An arginine at the end of a helix stands at the heart of this site on an HTH crp-type domain-containing protein. The helix mixes charged and hydrophobic side chains, and it leads into an aspartate-rich loop, with a proline-rich stretch nearby.

The target sequence is: MMLYSSTALWSILPDLDLPPATMRVLARLQSVQQPGGLIVESQVDMAGALGLSQVTVSRSMRTLRERNLVIGPRGAKRLHPLIAGYASSEDYERAAIEAVRRDDIPDITVPLYVQPPPRVGHAPPLSAVS

The binder is an antibody Fv with a heavy chain (HC) and a light chain (LC), and it starts as: VH: EVQLVESGGGLVQPGGSLRLSCAASEFPISKYNISWVRQAPGKGLEWVSVINRRGNIYYADSVKGRFTISRDNSKNTLYLQMNSLRAEDTGVYYCARLTSTERNYWGQGTLVTVSS VL: DIQMTQSPSSLSASVGDRVTITCQASQDIFNFLNWYQQKPGKAPKLLIFDASKLATGVPSRFSASGSGTDFTFTISSLQPEDIATYYCHQAMIETSTFGQGTRLEIK

Folding the sequences together gives this model.
């Protein structure tokens, strides 16, 4: 199934400062996600697919959660709405608005992020929203 | 339990000033979008102002230049400074956490009466 | 600004009736639409969020549907405690707006 996504992840990736194994885990999540960023693959299967130890995958997932690149409860993990793939461009547009507007969707943490000068009358972008 | 408690309402003459407070409990006010909404007697709800969790501030056109929203995170309190008050500003003022989820919360309101 | 037009402005119905209230947005707001109930002297209470989702503890006789610009709120079997004013509210942009309200009375 073809998924629609923005270039938002690529725009922030240089500034995320992720360890190499964590970048590989993030790439795996992007490749196996269900529409809306839903993650159903187990860490055991992910470790096997990447040739990584389960400890390394677990540590990588913790980093992704700390940055809010992966959110949601343990049984319903998902990629952050800004970097997830969707079944349609309309679903993406709705999810992008939701991530900006809802206060129960956390901002992605971008350690090397340099915030642009504020634009009066606009909601600020979530970390690295382009 | 989450609570929002407004205070500072009262009677004021046209052209006067009043400062409303909204004390929040059970959540840090700095992490959420918090709005002021007012209701004139017998009328509908009118959104007035918001300070969002990122610190950006927006006002209804009817109050721009006269009202100032602010917050004090150390006191977990939202404020609305109302200057140059007019009769049409009369109403009950609510502070509210207006998300698009089940976590919308309202205070009980404080009455502002602008009258000669 | 996004204007919300709510119909009807007032409504009188009998206990047990099906009640329908509509709300129209001046532009596409996707599903960023809430429904509130307000009883006299009380703060508004959230009934429906995201256009169709029932808030916790809200009776199942309340329902809503719609997306884009046209939204519908329904009480399947009106009860005496449902006397209130009902408001739609768009939450898509920072300068949020409410419909004019629908005052519901029982015959």
């Amino acid at each position: 199934m073809m998924l629609y996504s923005s270039t938002a992840l690529w725009s922030i990736l240089p500034d995320l400062d992720l360890p190499p194994a964590t970048m590989r885990v993030l790439a795996r999540l992007q490749s196996v996600q269900q529409p809306g960023g839903l993650i159903v693959e187990s860490q055991v299967d992910m470790a096997g697919a990447l040739g990584l130890s389960q400890v390394t995958v677990s540590r990588s997932m913790r980093t992704l959660r700390e940055r809010n690149l992966v959110i949601g409860p343990r049984g319903a993990k998902r990629l952050h709405p800004l970097i997830a793939g969707y079944a349609s461009s309309e679903d993406y547009e709705r999810a992008a608005i939701e991530a900006v507007r809802r206060d129960d969707i956390p901002d992605i943490t971008v350690p090397l992020y340099v915030q642009p000068p504020p634009r009066v009358g606009h909601a600020p972008p979530l970390s690295a929203v382009s | 339990e989450v609570q929002l408690v407004e205070s500072g309402g009262g009677l004021v003459q046209p052209g006067g000033s009043l400062r409303l407070s909204c004390a929040a409990s059970e959540f840090p006010i700095s992490k959420y979008n918090i709005s002021w909404v007012r209701q004139a007697p017998g009328k509908g709800l009118e959104w007035v102002s918001v300070i969002n969790r990122r610190g950006n501030i927006y006002y209804a056109d009817s109050v721009k230049g006269r009202f100032t929203i602010s917050r004090d995170n150390s006191k977990n309190t939202l404020y609305l400074q109302m200057n140059s008050l007019r009769a049409e500003d009369t109403g009950v003022y609510y502070c509210a956490r207006l998300t698009s989820t089940e976590r919308n919360y309202w205070g009980q309101g404080t009455l502002v009466t602008v009258s000669s | 600004d996004i204007q919300m037009t709510q119909s009807p402005s007032s409504l009188s119905a009998s206990v047990g009736d099906r009640v329908t209230i509509t709300c129209q947005a001046s532009q596409d707001i996707f599903n960023f639409l809430n429904w509130y109930q307000q009883k006299p002297g009380k703060a508004p209470k959230l009934l429906i969020f995201d256009a169709s989702k029932l808030a916790t503890g809200v009776p199942s006789r309340f329902s809503a549907s719609g997306s884009g610009t046209d939204f519908t709120f329904t009480i399947s079997s009106l009860q005496p405690e449902d006397i209130a004013t009902y408001y739609c509210h768009q939450a898509m942009i920072e300068t949020s707006t409410f419909g004019q309200g629908t005052r519901l009375e029982i015959k």

Numbering is sequential along each chain and follows no antibody scheme, and the central arginine is target R101. In the starting model, the LC loops lie along the helix while the HC loops meet its end and the loops beyond. All structures and binding outcomes here come from computation, and none has been measured.

What happens when LC F30R puts an arginine in CDR-L1?

The swap is predicted to weaken binding greatly and is dropped. LC F30 rests against target E90, R94 and I97, whereas the variant has no reliable pose. Arginine could in principle pair with the glutamate, but it probably loses aromatic packing and brings a positive charge close to target R94.

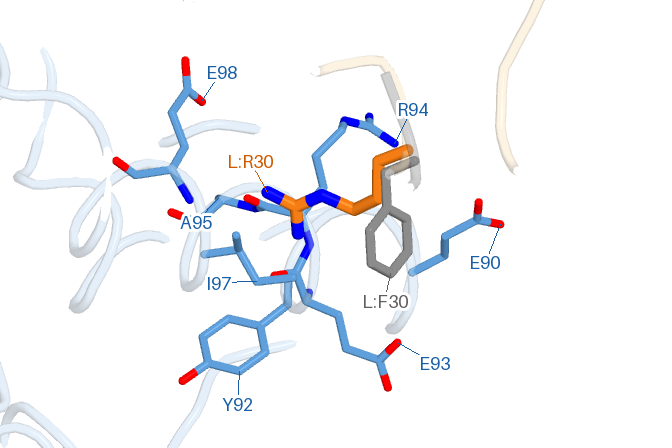
LC F30R is overlaid on the earlier pose near target E90, R94 and I97, with the old side chain gray, the new one orange and the target residues blue. Here and below, any dashes link polar atoms that lie close in one sampled model; some don't hold up in repeat predictions, and the text doesn't count them.

How does the larger ring of LC F32W fare in the same loop?

It is predicted to impair binding, so phenylalanine stays. LC F32 fits against target R94, I97 and E98 on the helix. The tryptophan variant cannot be placed with confidence, and one possible reason is that this surface has too little room for a double ring.

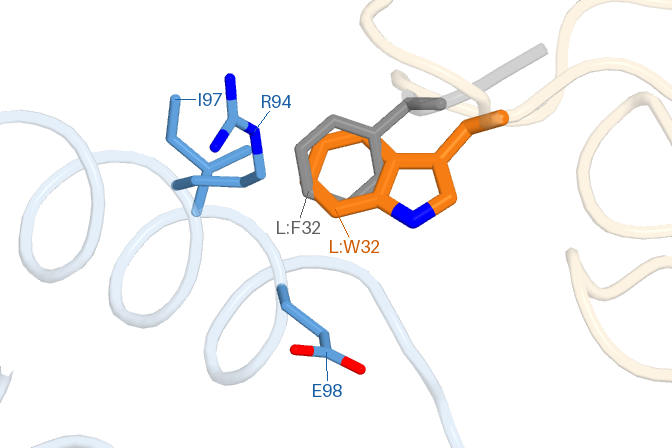
LC F32W is shown beside target R94, I97 and E98.

What comes of pairing LC F30K in CDR-L1 with LC I93R in CDR-L3?

This step is predicted to be deleterious, and neither swap is kept. Lysine replaces the ring that covers target E90, R94 and I97, while arginine replaces an isoleucine that only grazes target R101. The new contacts are uncertain. Adding positive charges near target arginines may be unfavorable, but the two effects cannot be separated.

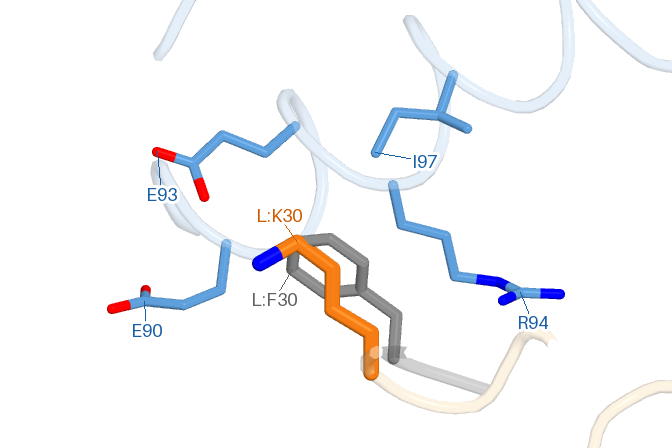
LC F30K appears with target E90, E93, R94 and I97.

And if LC F32R is combined with LC A91Q, again across CDR-L1 and CDR-L3?

The pair is predicted to impair binding severely and is discarded. Beforehand, LC F32 lies against the helix and the backbone of LC A91 hydrogen-bonds to target R101. Afterward, no dependable arrangement emerges. Arginine may repel target R94, or glutamine may crowd a close backbone approach that alanine permits.

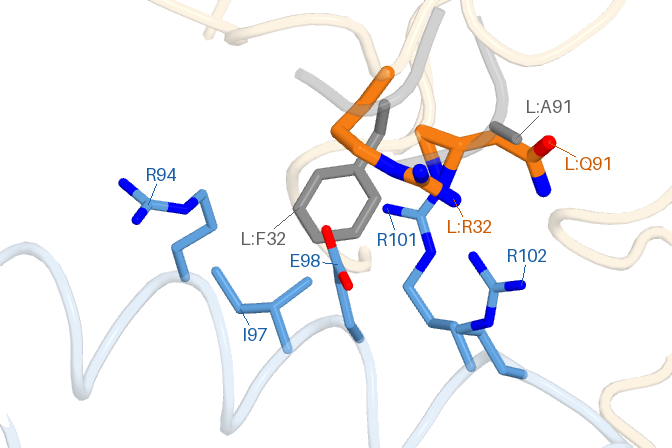
LC F32R and LC A91Q are drawn with target R94, I97, E98, R101 and R102.

What does LC D50L do in CDR-L2?

A large weakening of binding is predicted, so the aspartate remains. LC D50 sits near target E98, and removing one of two neighboring negative charges might seem helpful. The starting contacts do not explain the loss, and the variant's pose is unresolved. Leucine may simply be ill suited to such charged surroundings.

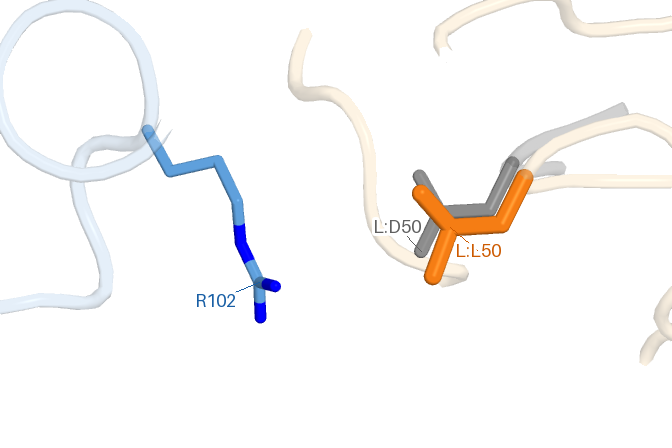
LC D50L is laid onto the earlier pose, with target R102 in view.

On the heavy chain, what is the effect of HC Y32E in CDR-H1?

It is predicted to be strongly deleterious and is not carried forward. The tyrosine leans on target D103 in the acidic loop. Although the variant gives no trustworthy structure, a likely reading is that glutamate gives up that packing and sets one carboxylate against another.

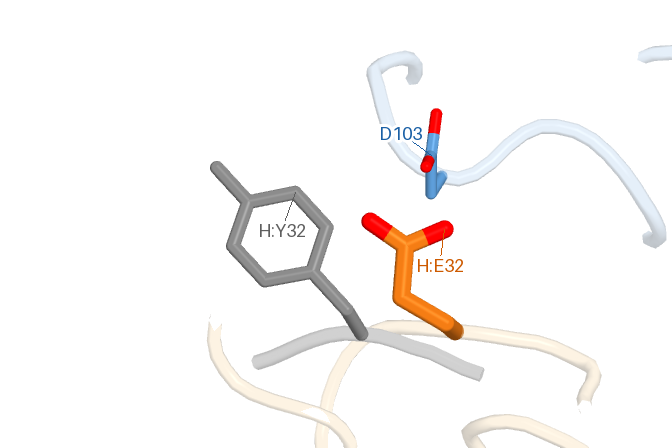
HC Y32E is shown next to target D103.

What if CDR-H2 takes HC R53Y and HC R54I together?

These swaps are predicted to weaken binding sharply, leaving the working design unchanged. Both arginines form salt bridges with target D107. HC R53 also hydrogen-bonds to the backbone of target R102 and I105, and HC R54 to that of target V100. The variant has no settled pose, plausibly because tyrosine and isoleucine cannot reproduce this charged network, though neither can be singled out.

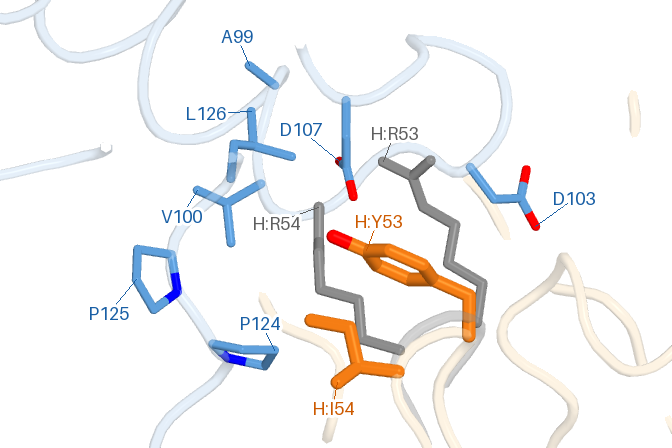
HC R53Y and HC R54I are overlaid on the earlier pose among target V100, D103, D107 and P124.

How does HC R53T fare as a single swap?

It too is predicted to impair binding greatly, and arginine is retained. The new contacts cannot be read reliably. Threonine can make hydrogen bonds, but it is uncharged and probably too short to lie along target D103 while reaching the loop backbone and target D107, as arginine does.

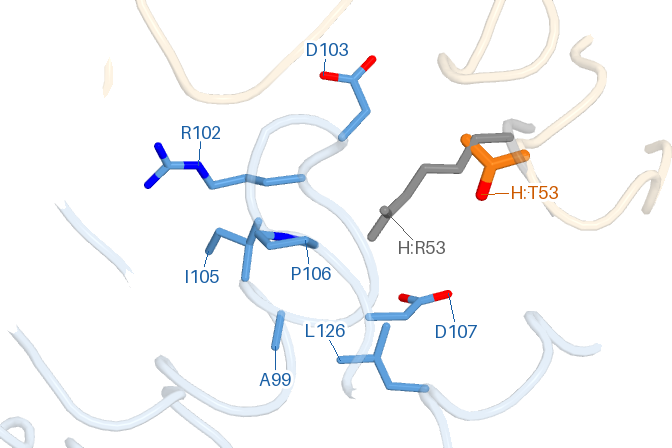
HC R53T is laid onto the earlier pose beside target R102, D103, I105 and D107.

Back in CDR-L3, what follows from LC I93E?

This swap is predicted to improve binding and enters the working design. Where isoleucine hardly meets target R101, LC E93 hydrogen-bonds to it through its own backbone. Elsewhere, HC N33 gains packing against target D103, and HC R97 gains a salt bridge to the same aspartate. Since the new bond at LC E93 uses the main chain, glutamate may help indirectly, by settling the loop or by complementing the nearby positive charge.

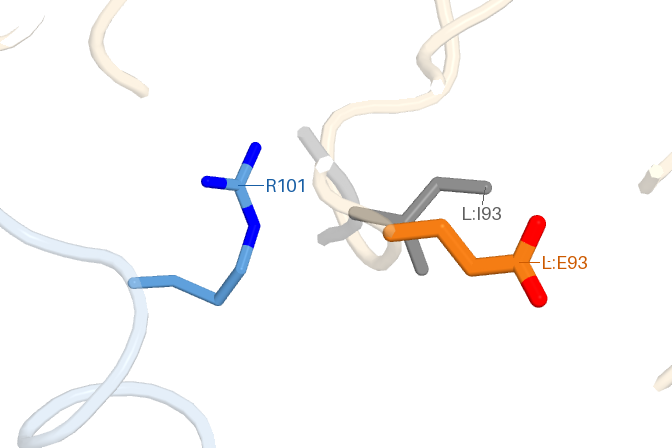
LC I93E is pictured with target R101.

What about shortening the neighboring acid with LC E94D?

The step is predicted to weaken binding, so glutamate stays. LC E94 lies against target R101 and forms a salt bridge with it, but aspartate only brushes target R101 and G121. The backbone bond from LC E93 also disappears, along with some packing elsewhere. New contacts, including those from LC N31 to target R94, apparently do not compensate. The charge is unchanged, which suggests that reach matters here.

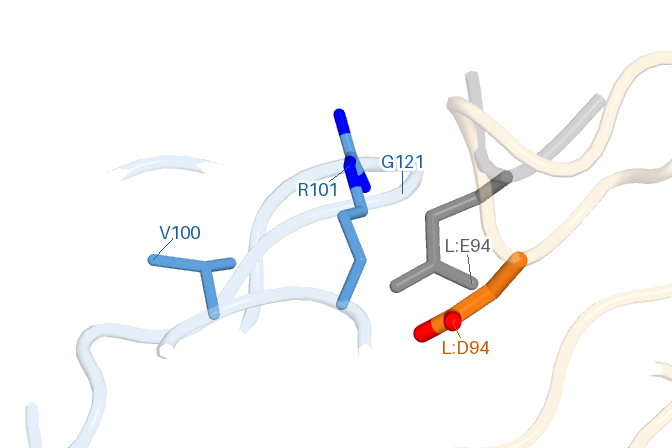
LC E94D appears beside target V100, R101 and G121.

How does CDR-H1 respond to HC Y32D together with HC N33L?

The combination is predicted to be highly deleterious and is set aside. In the working design both residues touch target D103, and HC N33 hydrogen-bonds to that aspartate and to the backbone of target R101. The variant cannot be positioned with any certainty. Aspartate may repel target D103, and leucine lacks asparagine's polar amide, so either could contribute.

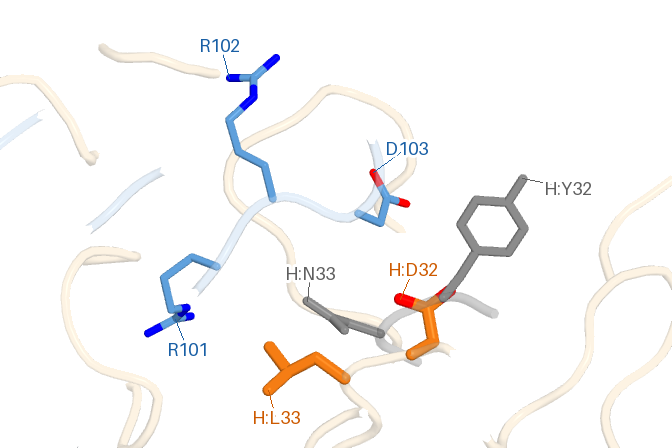
HC Y32D and HC N33L are shown with target R101, R102 and D103.

What happens when HC T99S removes a methyl group in CDR-H3?

Binding is predicted to weaken greatly, and the working design keeps threonine at this step. HC T99 makes only glancing contact with target D103, and the serine variant yields no convincing pose. The contacts do not explain so large an effect.

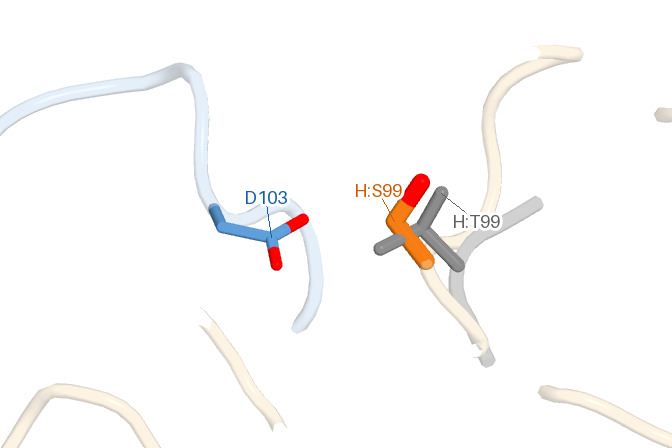
HC T99S is drawn near target D103.

What if HC T99S comes with HC Y32R in CDR-H1?

Together they are predicted to strengthen binding, and both join the working design. HC R32 preserves the tyrosine's packing against target D103 and adds a hydrogen bond to its backbone, while HC S99 has no lasting contact with the target. Because the serine swap alone fares badly, the gain points to arginine, whose charge should suit the acidic loop. Whether it would also help with threonine in place is untested.

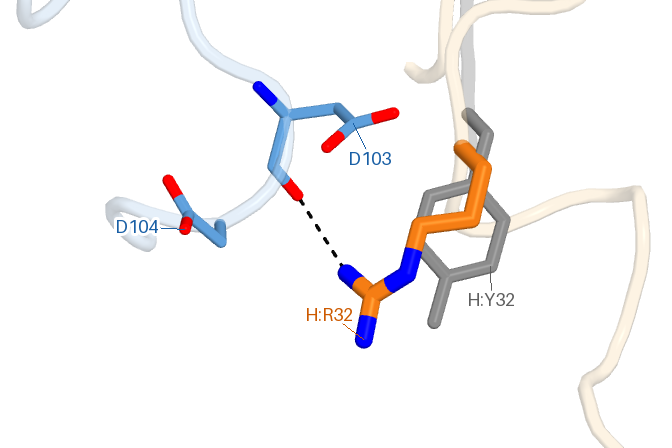
HC Y32R is shown with target D103 and D104.

How does histidine compare at that position, in HC R32H?

It is predicted to impair binding heavily, so arginine stays. Histidine still rests on target D103, but hydrogen-bonds to the side chain instead of the backbone. Packing is lost between HC N33 and target D103, and between LC F30 and target E90. A shorter, mostly neutral residue may complement the loop less well, although these modest shifts only partly account for the size of the loss.

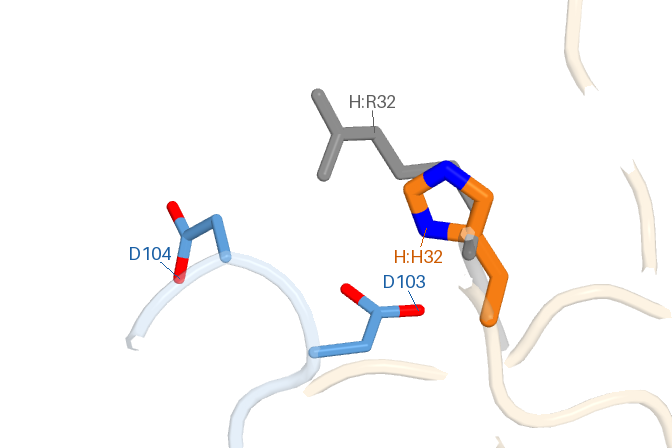
HC R32H is seen alongside target D103 and D104.

Returning to CDR-H2, what does HC R54L do?

The swap is predicted to be very deleterious and is rejected. Leucine settles against target P124 and P125, giving up arginine's salt bridge to target D107 and its hold on target V100. HC I51 and HC G55 pick up contacts with target P118 and R119, respectively, while HC R53 trades its bond to the backbone of target I105 for one to target A99. More contact with the proline-rich stretch seems a poor exchange for the charged anchor.

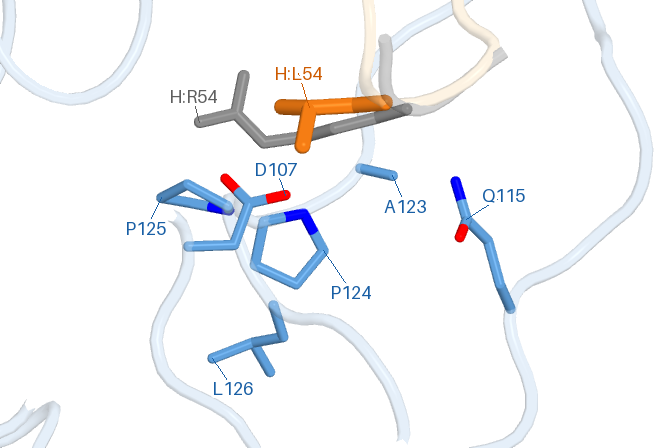
HC R54L is shown near target D107, P124 and P125, with the old binder laid onto the new pose.

And a small polar residue there, with HC R54T?

This step is also predicted to weaken binding greatly, and HC R54 is kept. No clear pose is found. Threonine cannot form the salt bridge to target D107 and is unlikely to reach the backbone of target V100. With hydrophobic and polar replacements both faring poorly, the position appears to need arginine's length and charge.

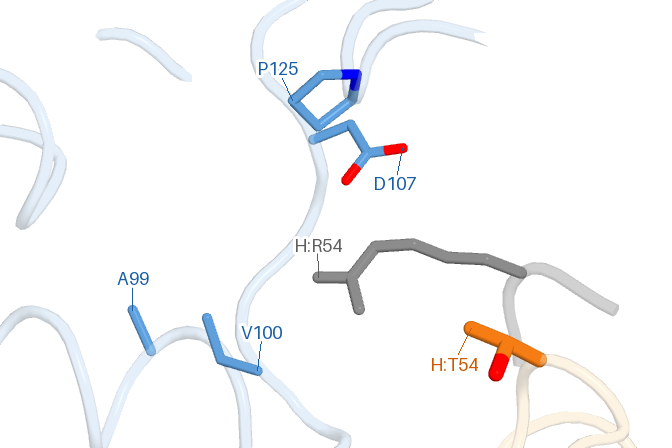
HC R54T appears with target A99, V100, D107 and P125.

What is the result of LC N31D, between the phenylalanines of CDR-L1?

It is predicted to be beneficial and becomes part of the working design. Asparagine scarcely reaches target R94, whereas aspartate sits against it and forms a salt bridge. LC D50 gains a salt bridge to the same arginine. The side chain hardly changes in size, so the added negative charge is the likely cause.

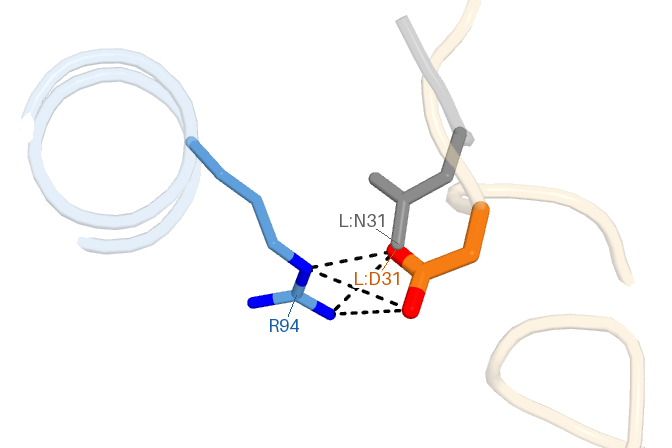
LC N31D is shown beside target R94.

Which design comes out best overall?

It is the one carrying HC Y32R, HC T99S, LC N31D and LC I93E: VH: EVQLVESGGGLVQPGGSLRLSCAASEFPISKRNISWVRQAPGKGLEWVSVINRRGNIYYADSVKGRFTISRDNSKNTLYLQMNSLRAEDTGVYYCARLSSTERNYWGQGTLVTVSS VL: DIQMTQSPSSLSASVGDRVTITCQASQDIFDFLNWYQQKPGKAPKLLIFDASKLATGVPSRFSASGSGTDFTFTISSLQPEDIATYYCHQAMEETSTFGQGTRLEIK

It is predicted to bind far better than the starting design, with moderate confidence in the modelled interface.

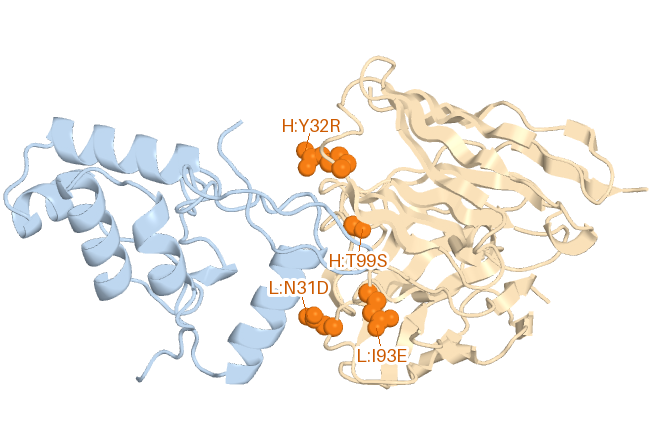
The whole final complex shows the target in pale blue and the binder in pale orange, with side chains that differ from the start as orange spheres.

What does this target want from a binder?

At the acidic loop, the predictions favor long, positive side chains that also donate hydrogen bonds. HC R53 and HC R54 engage target D107 and the nearby backbone, while HC R32 and HC R97 meet target D103 alongside the polar HC N33. HC Y58 bonds to the backbone of target G121 and H122, though its importance is untested.

Along the helix, they favor phenylalanine at LC positions 30 and 32, covering target R94 and I97, and aspartate at LC positions 31 and 50, pairing with target R94. Around target R101, they favor backbone hydrogen bonds from LC A91, M92 and E93, with glutamate at LC position 94 to reach the salt bridge.

The predictions argue against replacing the CDR-H2 arginines, putting an acid or histidine at HC position 32, exchanging the CDR-L1 phenylalanines for positive residues, enlarging LC F32, shortening LC E94 or putting leucine in place of LC D50. HC T99S calls for caution, since it is favored only in the company of HC Y32R.